# Fitting a nanobody to a greasy patch on a DUF2147 protein

The site on this Sphingomonas DUF2147 domain-containing protein posed a mixed chemical problem. Its strands offered mostly hydrophobic side chains, interrupted by a lysine and a glutamine, while the adjoining loops were polar and charged. A binder had to cover the greasy surface without leaving those polar groups stranded. The structures and binding effects described here were all calculated, and only experiments could confirm them.

Target sequence: MIDVILTLLAAAQAAAPVAAPTTIEGQWHNLTNSVEVRIGPCGKALCGWATRASPEAEAAAKNGGTSELVGTMLLRDMTPAGKNRWTGTLFVPDRDITVWASVALADPGTITMRGCLVPNFICKSQTWKRR

Starting nanobody: QVQLQESGGGLVQAGGSLRLSCATSTHIFDLDWMAWFRQAPGKEREFVAVLRPSTGATDYANSVKNRFTISRDNAKNTVYLQMNSLKPEDTAVYYCAAEVDDGSSAFLFSSINWGQGTQVTVSS

Co-folded model of the target and the binder:
Amino acid sequence: MIDVILTLLAAAQAAAPVAAPTTIEGQWHNLTNSVEVRIGPCGKALCGWATRASPEAEAAAKNGGTSELVGTMLLRDMTPAGKNRWTGTLFVPDRDITVWASVALADPGTITMRGCLVPNFICKSQTWKRR
Amino acid sequence: QVQLQESGGGLVQAGGSLRLSCATSTHIFDLDWMAWFRQAPGKEREFVAVLRPSTGATDYANSVKNRFTISRDNAKNTVYLQMNSLKPEDTAVYYCAAEVDDGSSAFLFSSINWGQGTQVTVSS
């Protein structure tokens, strides 16, 4: 008497990856290589955290009231604002201010980070490179 | 470092006028911009007026437009804020700010200098 139990294996289909804004996610450094930022998900938006800083950048942040620059959220609530563009806010730790910010992906390894203290009057940009 | 010193604050009745002064330790035309900000108790510091020395361009917050005028005296290295038709909601500490952008790239706006502030109180 041979009892053959046929076990049906249901293959669990992996859910398709949710498409995230993948074009600015990753590690980025400023041109002087004094600060690195990780851009990644924060809820339904993207945020950026300092992951490395030079001694000079740490000292500047401390003088502005940010005692631990590494781990600090610098880019906040970045949401898509057109092709290859995200907008949100930027925390400036050495001056303890938050400004309107935009990030534009110029090419796969390059972003332009723009901040405005006074709209249409006092704006600055920096280029950051993918690590 | 650019040093900034505000003066001219005080107590004034609603509808009155005050003129604030901001003296700088450097020549005004060496500055990229000079501005006035204000901070009321329990509120964030807010933009009031700005002047670009190189072009003479100015801009104002909507709440003060047509009541306040930013101006300068290059010989005295001084920027002014003429405040007319003052309202109780104009009560705040007024700060002068300026920047010389030296090409530093650590953080945006690292070159901003702030004065110590001058109190303006508008009584109703």

Residues are numbered sequentially along each chain, not by an antibody scheme. At the start, the nanobody's CDR1, CDR2 and framework gathered around the target's Leu117, Val118, Phe121 and Ile122. CDR3 lay across the strands, paired acidic side chains with target Lys124, and hydrogen bonded to target Asp94 and Arg95. Each variant was made from, and compared with, the current lead.

## W33F and S105A

With W33F in CDR1 and S105A in CDR3, predicted binding was stronger, and this variant became the lead. The smaller Phe33 kept tryptophan's contacts with target Leu117 and Ile122. Ser105 had only grazed target Gln126, whereas Ala105 hydrogen bonded to it through the backbone. Binder Asp32 also gained a salt bridge to target Lys124. Either replacement could have been responsible.

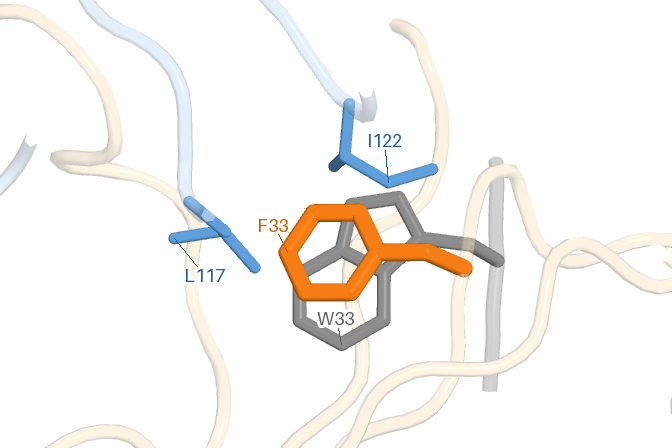
W33F beside target Leu117 and Ile122, with the old side chain gray, the new one orange and target residues blue. The close-ups each come from a single predicted structure, whose polar contacts are dashed; a bond that most other predictions lack is treated as absent in the text.

## F109K

F109K in CDR3 made predicted binding much weaker. Phe109 had nestled among target Val99, Gly115, Cys116, Leu117, Ile122 and Lys124, but lysine found no stable partner. A charged side chain was probably too costly to bury in this largely nonpolar spot.

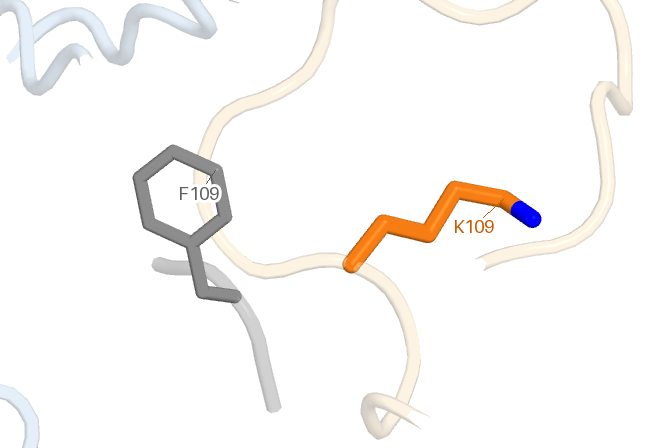
F109K, with the old binder overlaid on the new pose and no target residue near enough to draw.

## R52M, L108N and F109W

Combining R52M in CDR2 with L108N and F109W in CDR3 left the nanobody far less likely to bind, by the model. Arg52 had touched target Ile122, while Leu108 and Phe109 had covered the strands. No reliable placement emerged for the variant, so its new contacts could not be read, nor the blame divided.

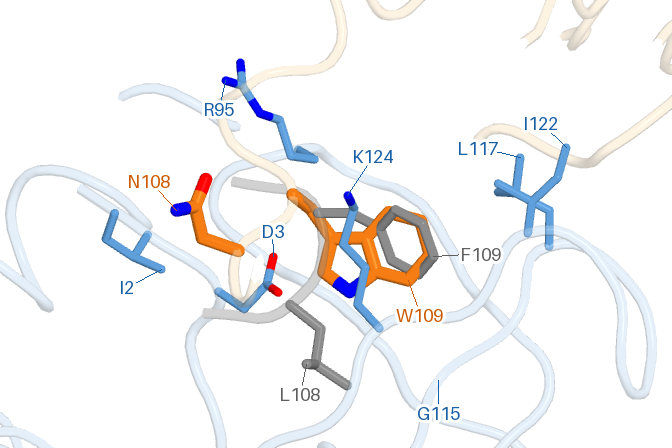
F109W and L108N, with target residues including Arg95, Gly115, Leu117, Ile122 and Lys124.

## V50L

Predicted binding fell sharply with V50L in CDR2. Val50 had sat against target Leu117, Phe121 and Ile122, and with leucine the model could not settle on a pose. Both residues are hydrophobic, so shape was the likelier problem: there may have been no room for the longer branch.

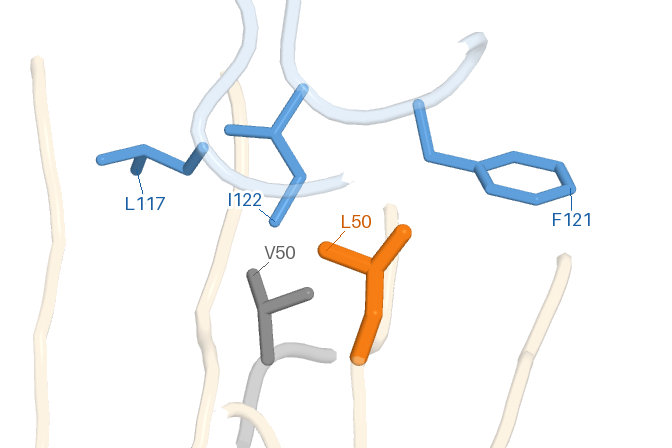
V50L with target Leu117, Phe121 and Ile122.

## I112F

I112F in CDR3 weakened predicted binding. Phenylalanine kept isoleucine's packing and backbone hydrogen bond with target Arg95, and also reached target Ile97. However, the binder's framework lost contacts, including Phe37 with target Leu117 and Glu44 with target Arg76. The ring may have gained its local fit at the framework's expense.

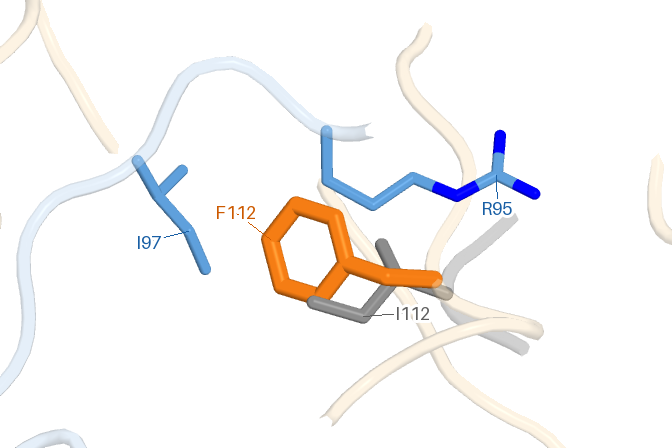
I112F beside target Arg95 and Ile97.

## R52S, A57V and L108Y

The variant carrying R52S, A57V and L108Y was much less likely to bind, by the model. In CDR2, Ser52 touched target Phe121 where arginine had touched Ile122, and Val57 kept alanine's contact with Phe121. Tyr108 spread beyond leucine's footprint and hydrogen bonded to the backbone of target Met113. Binder Asp32, however, lost its salt bridge to target Lys124. No single culprit could be identified.

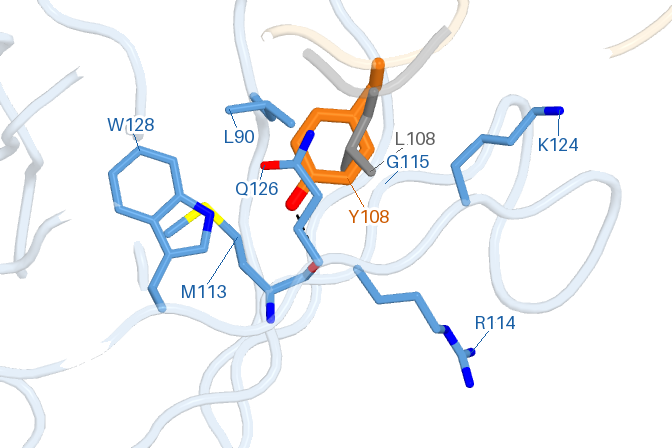
L108Y among target Leu90, Met113, Arg114, Gly115, Lys124, Gln126 and Trp128.

## F33Y, T58Y and S110N

F33Y, T58Y and S110N together gave weaker predicted binding. Tyr33 still met target Leu117 and Ile122, and CDR2 position 58 still only brushed target Phe121. In CDR3, Asn110 kept the backbone bond to target Arg95 but lost serine's hydrogen bond to Asp94. That loss may have mattered, as might the new hydroxyl at position 33 beside greasy neighbors.

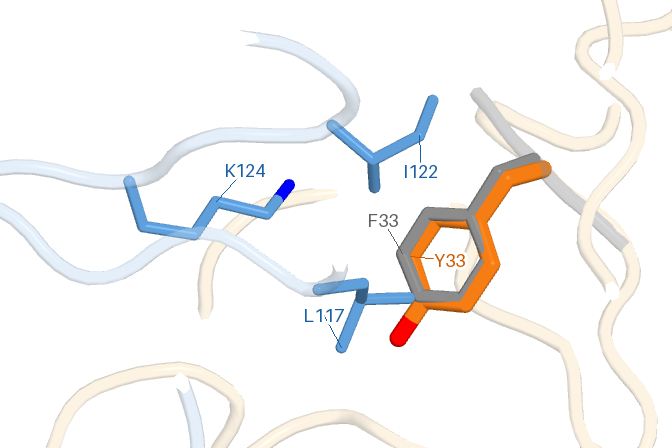
F33Y with target Leu117, Ile122 and Lys124.

## A57M and F107L

Predicted binding strengthened with A57M and F107L, and both were carried forward. Met57 touched target Phe121, as alanine had. In CDR3, Phe107 had lain against target Val35, Leu69 and Asp94, whereas Leu107 turned to Pro93 and Trp128. The backbone of binder Ala106 also gained a hydrogen bond to target Asn30. Leucine may have let the loop seat better, though methionine could equally have contributed.

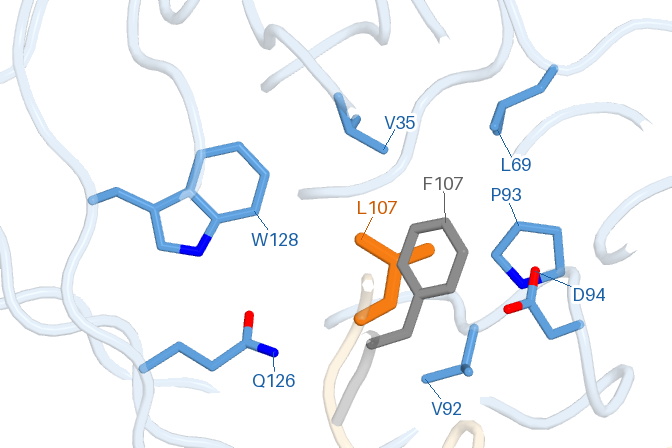
F107L amid target Val35, Leu69, Val92, Pro93, Asp94, Gln126 and Trp128.

## L108Y and S110R

Pairing L108Y with S110R made predicted binding far weaker. Tyr108 added hydrogen bonds to the target backbone at Met113, Arg114 and Gln126. Arg110 lost serine's hydrogen bond to target Asp94 and formed no salt bridge in return, despite the opposite charges. As in the earlier Tyr108 variant, binder Asp32 lost its pairing with target Lys124, hinting that the bulky ring disturbed the fit.

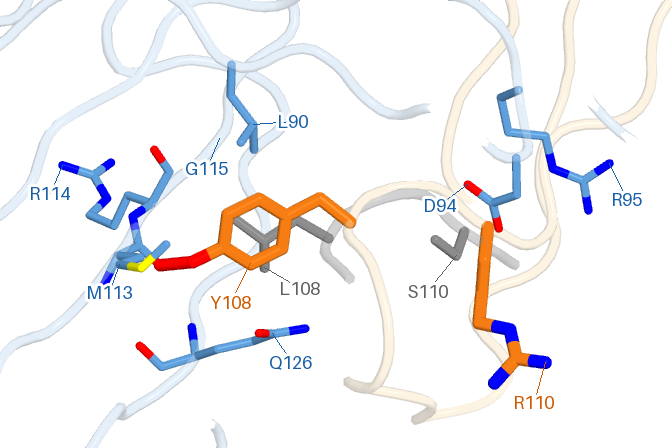
L108Y and S110R with target Leu90, Asp94, Arg95, Met113, Arg114, Gly115 and Gln126.

## L108P

L108P alone made the nanobody more likely to bind, by the model, and gave a new lead. Proline kept leucine's contacts with target Leu90, Met113, Lys124 and Gln126 but gave up Arg114 and Ser125. On either side, binder Leu107 shifted from target Pro93 to Val92, and binder Phe109 reached target Cys123. Proline's compact ring restricts the backbone and may have held CDR3 in a suitable shape.

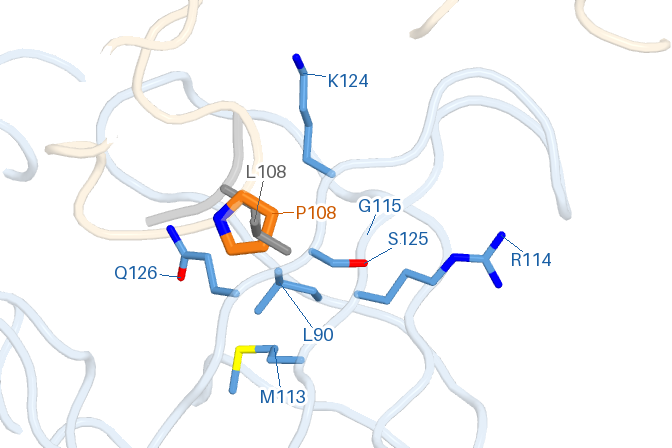
L108P against target Leu90, Met113, Arg114, Gly115, Lys124, Ser125 and Gln126.

## S104L, A106T and I112L

Three CDR3 replacements, S104L, A106T and I112L, left predicted binding essentially unchanged and were not kept. Leu104 rested on target Thr32, which serine had only skimmed. Thr106 retained the backbone bond to target Asn30 and added contact with Val35, while Leu112 met target Arg95 as isoleucine had. The extra peripheral packing brought no net benefit.

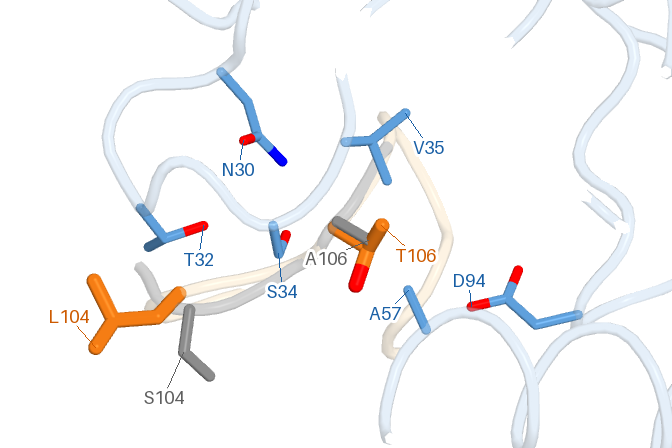
A106T and S104L near target Asn30, Thr32, Ser34, Val35, Ala57 and Asp94.

## V100E, G103P and I112L

With V100E, G103P and I112L, all in CDR3, predicted binding was stronger, and this variant took the lead. Glu100 just reached target Lys124, where valine had had no steady partner. Pro103, like glycine, made no lasting contact but may have stiffened the loop. Leu112 kept its backbone bond to target Arg95 while its side chain moved to Leu117. In the framework, Phe37 gained target Val118 and Ile122, and Phe47 gained target Phe121. Since I112L had also appeared in the preceding neutral variant, the credit belonged to the combination.

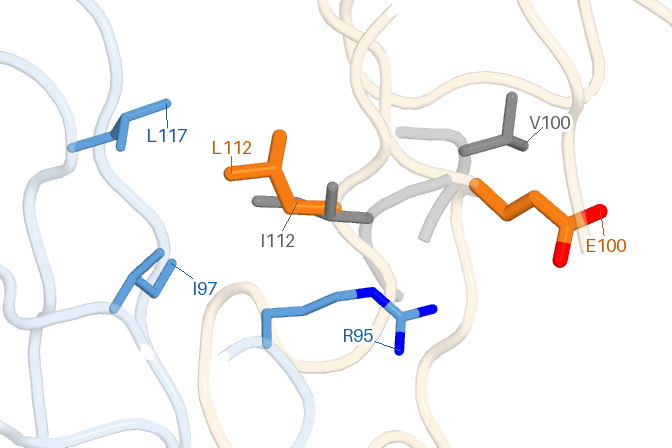
I112L and V100E, with target Arg95, Ile97 and Leu117.

## F33I

By the model, F33I made binding far less likely. Isoleucine touched target Ile122 just as phenylalanine had, but binder Phe37 and Phe47 lost their newly gained contacts with target Val118, Ile122 and Phe121. A flat ring at position 33 may have supported that arrangement in a way a branched side chain could not.

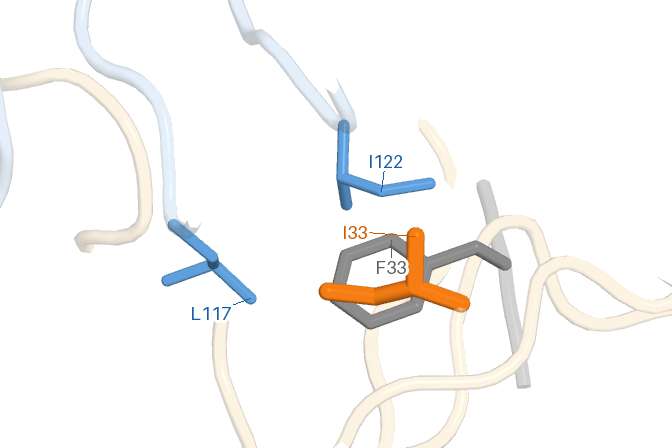
F33I beside target Leu117 and Ile122.

## A35P and L112H

A35P in CDR1 together with L112H greatly weakened predicted binding. Pro35 met target Leu117, whereas alanine had grazed Ile122. His112 lost both the bond to target Arg95 and the packing on Leu117, and only brushed target Ala60. Polar histidine may have suited the greasy contact poorly, and proline may have distorted the nanobody's backbone.

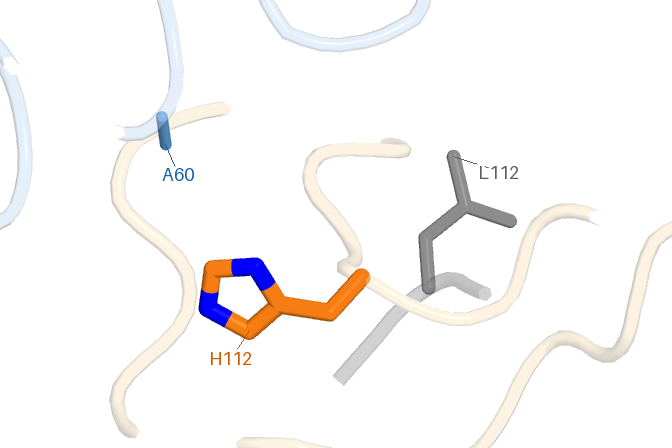
L112H near target Ala60, with the old binder overlaid on the new pose.

## P108M

Predicted binding was much weaker after P108M. In the current lead, proline touched target Leu90 and Gln126. Methionine added Met113, Arg114, Gly115, Lys124 and Ser125, yet binder Phe37 lost target Leu117, Val118 and Ile122. The wider footprint apparently could not compensate for that shift or for the loss of proline's rigidity.

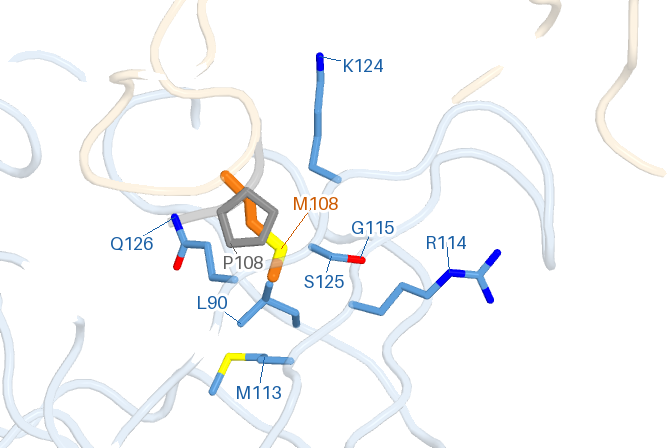
P108M among target Leu90, Met113, Arg114, Gly115, Lys124, Ser125 and Gln126.

## A106T and L112I

A106T with L112I made no appreciable difference to predicted binding, so the lead stood. Thr106 kept the backbone bond to target Asn30 and added a hydrogen bond to Asp94. Ile112 kept its backbone bond to target Arg95, but its side chain returned there from Leu117. These changes were either minor or offset each other.

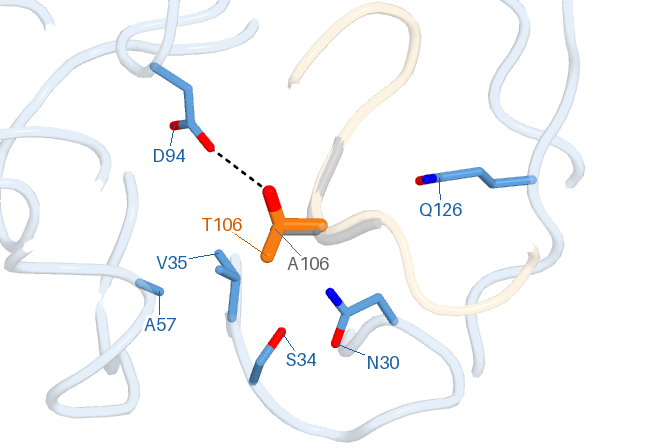
A106T near target Asn30, Ser34, Val35, Ala57, Asp94 and Gln126.

## M57A and L112I

M57A with L112I produced far weaker predicted binding. Neither methionine nor alanine at position 57 held a steady target contact, and Ile112 kept leucine's links to target Arg95 and Leu117. The contacts therefore did not explain the drop. Because L112I had just been tolerated alongside A106T, suspicion fell on M57A, although it was not tested alone.

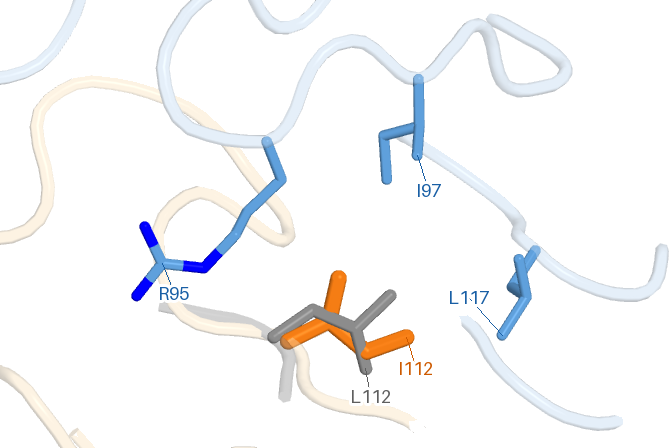
L112I with target Arg95, Ile97 and Leu117.

## P108I, F109M and S110K

Making P108I, F109M and S110K together left the nanobody much less likely to bind, by the model. Ile108 kept proline's partners and added target Met113. Met109 abandoned phenylalanine's hydrophobic seat, merely skimming target Asp94 and Gln126, and Lys110 loosened serine's contact with Asp94. The whole pose shifted. Losing the ring at position 109 was a plausible cause, but its neighbors had changed too.

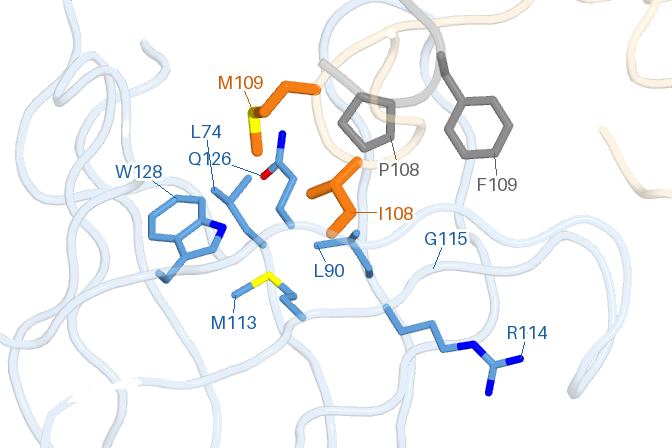
F109M and P108I near target Leu74, Leu90, Met113, Gln126 and Trp128, with the old binder overlaid on the new pose.

## The resulting design

The best design carried W33F, A57M, V100E, G103P, S105A, F107L, L108P and I112L. Its predicted binding was far stronger than the starting nanobody's, and its interface was modelled with confidence.

Final nanobody: QVQLQESGGGLVQAGGSLRLSCATSTHIFDLDFMAWFRQAPGKEREFVAVLRPSTGMTDYANSVKNRFTISRDNAKNTVYLQMNSLKPEDTAVYYCAAEEDDPSAALPFSSLNWGQGTQVTVSS

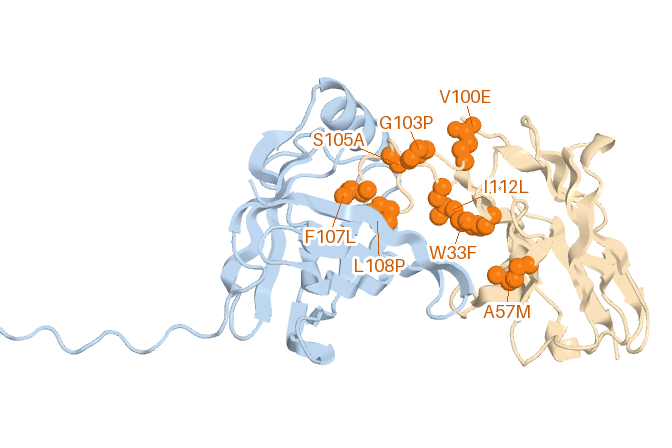
The final complex, with the target pale blue, the binder pale orange and side chains that differ from the start as orange spheres.

## What this target wanted from a binder

The predictions favored closely fitted hydrophobic side chains at the center. Binder Phe109 lay between target Val99, Gly115, Cys116, Leu117 and Ile122, and every variant that replaced it fared much worse. Binder Phe33, Phe37, Phe47 and Val50 enclosed the target's Leu117, Val118, Phe121 and Ile122 patch, with a ring preferred to isoleucine at position 33 and valine preferred to leucine at position 50.

Along CDR3, the model favored compact, rigid Pro108 over target Leu90 and Gln126. The best design also had leucine at position 107, against target Val92 and Trp128, a small serine at 110 beside target Asp94, and an aliphatic side chain at 112. Met57 appeared worth keeping, for reasons the contacts did not reveal.

Around this core, binder Asp32 and Glu99 answered the charge of target Lys124, while the CDR3 backbone hydrogen bonded to target Asn30, Arg95 and Gln126. The predictions argued against a positive charge at binder position 109 and against extra bulk at positions 50, 108 and 112. Added local contact was a poor guide when it came at the cost of the framework's fit on the greasy patch.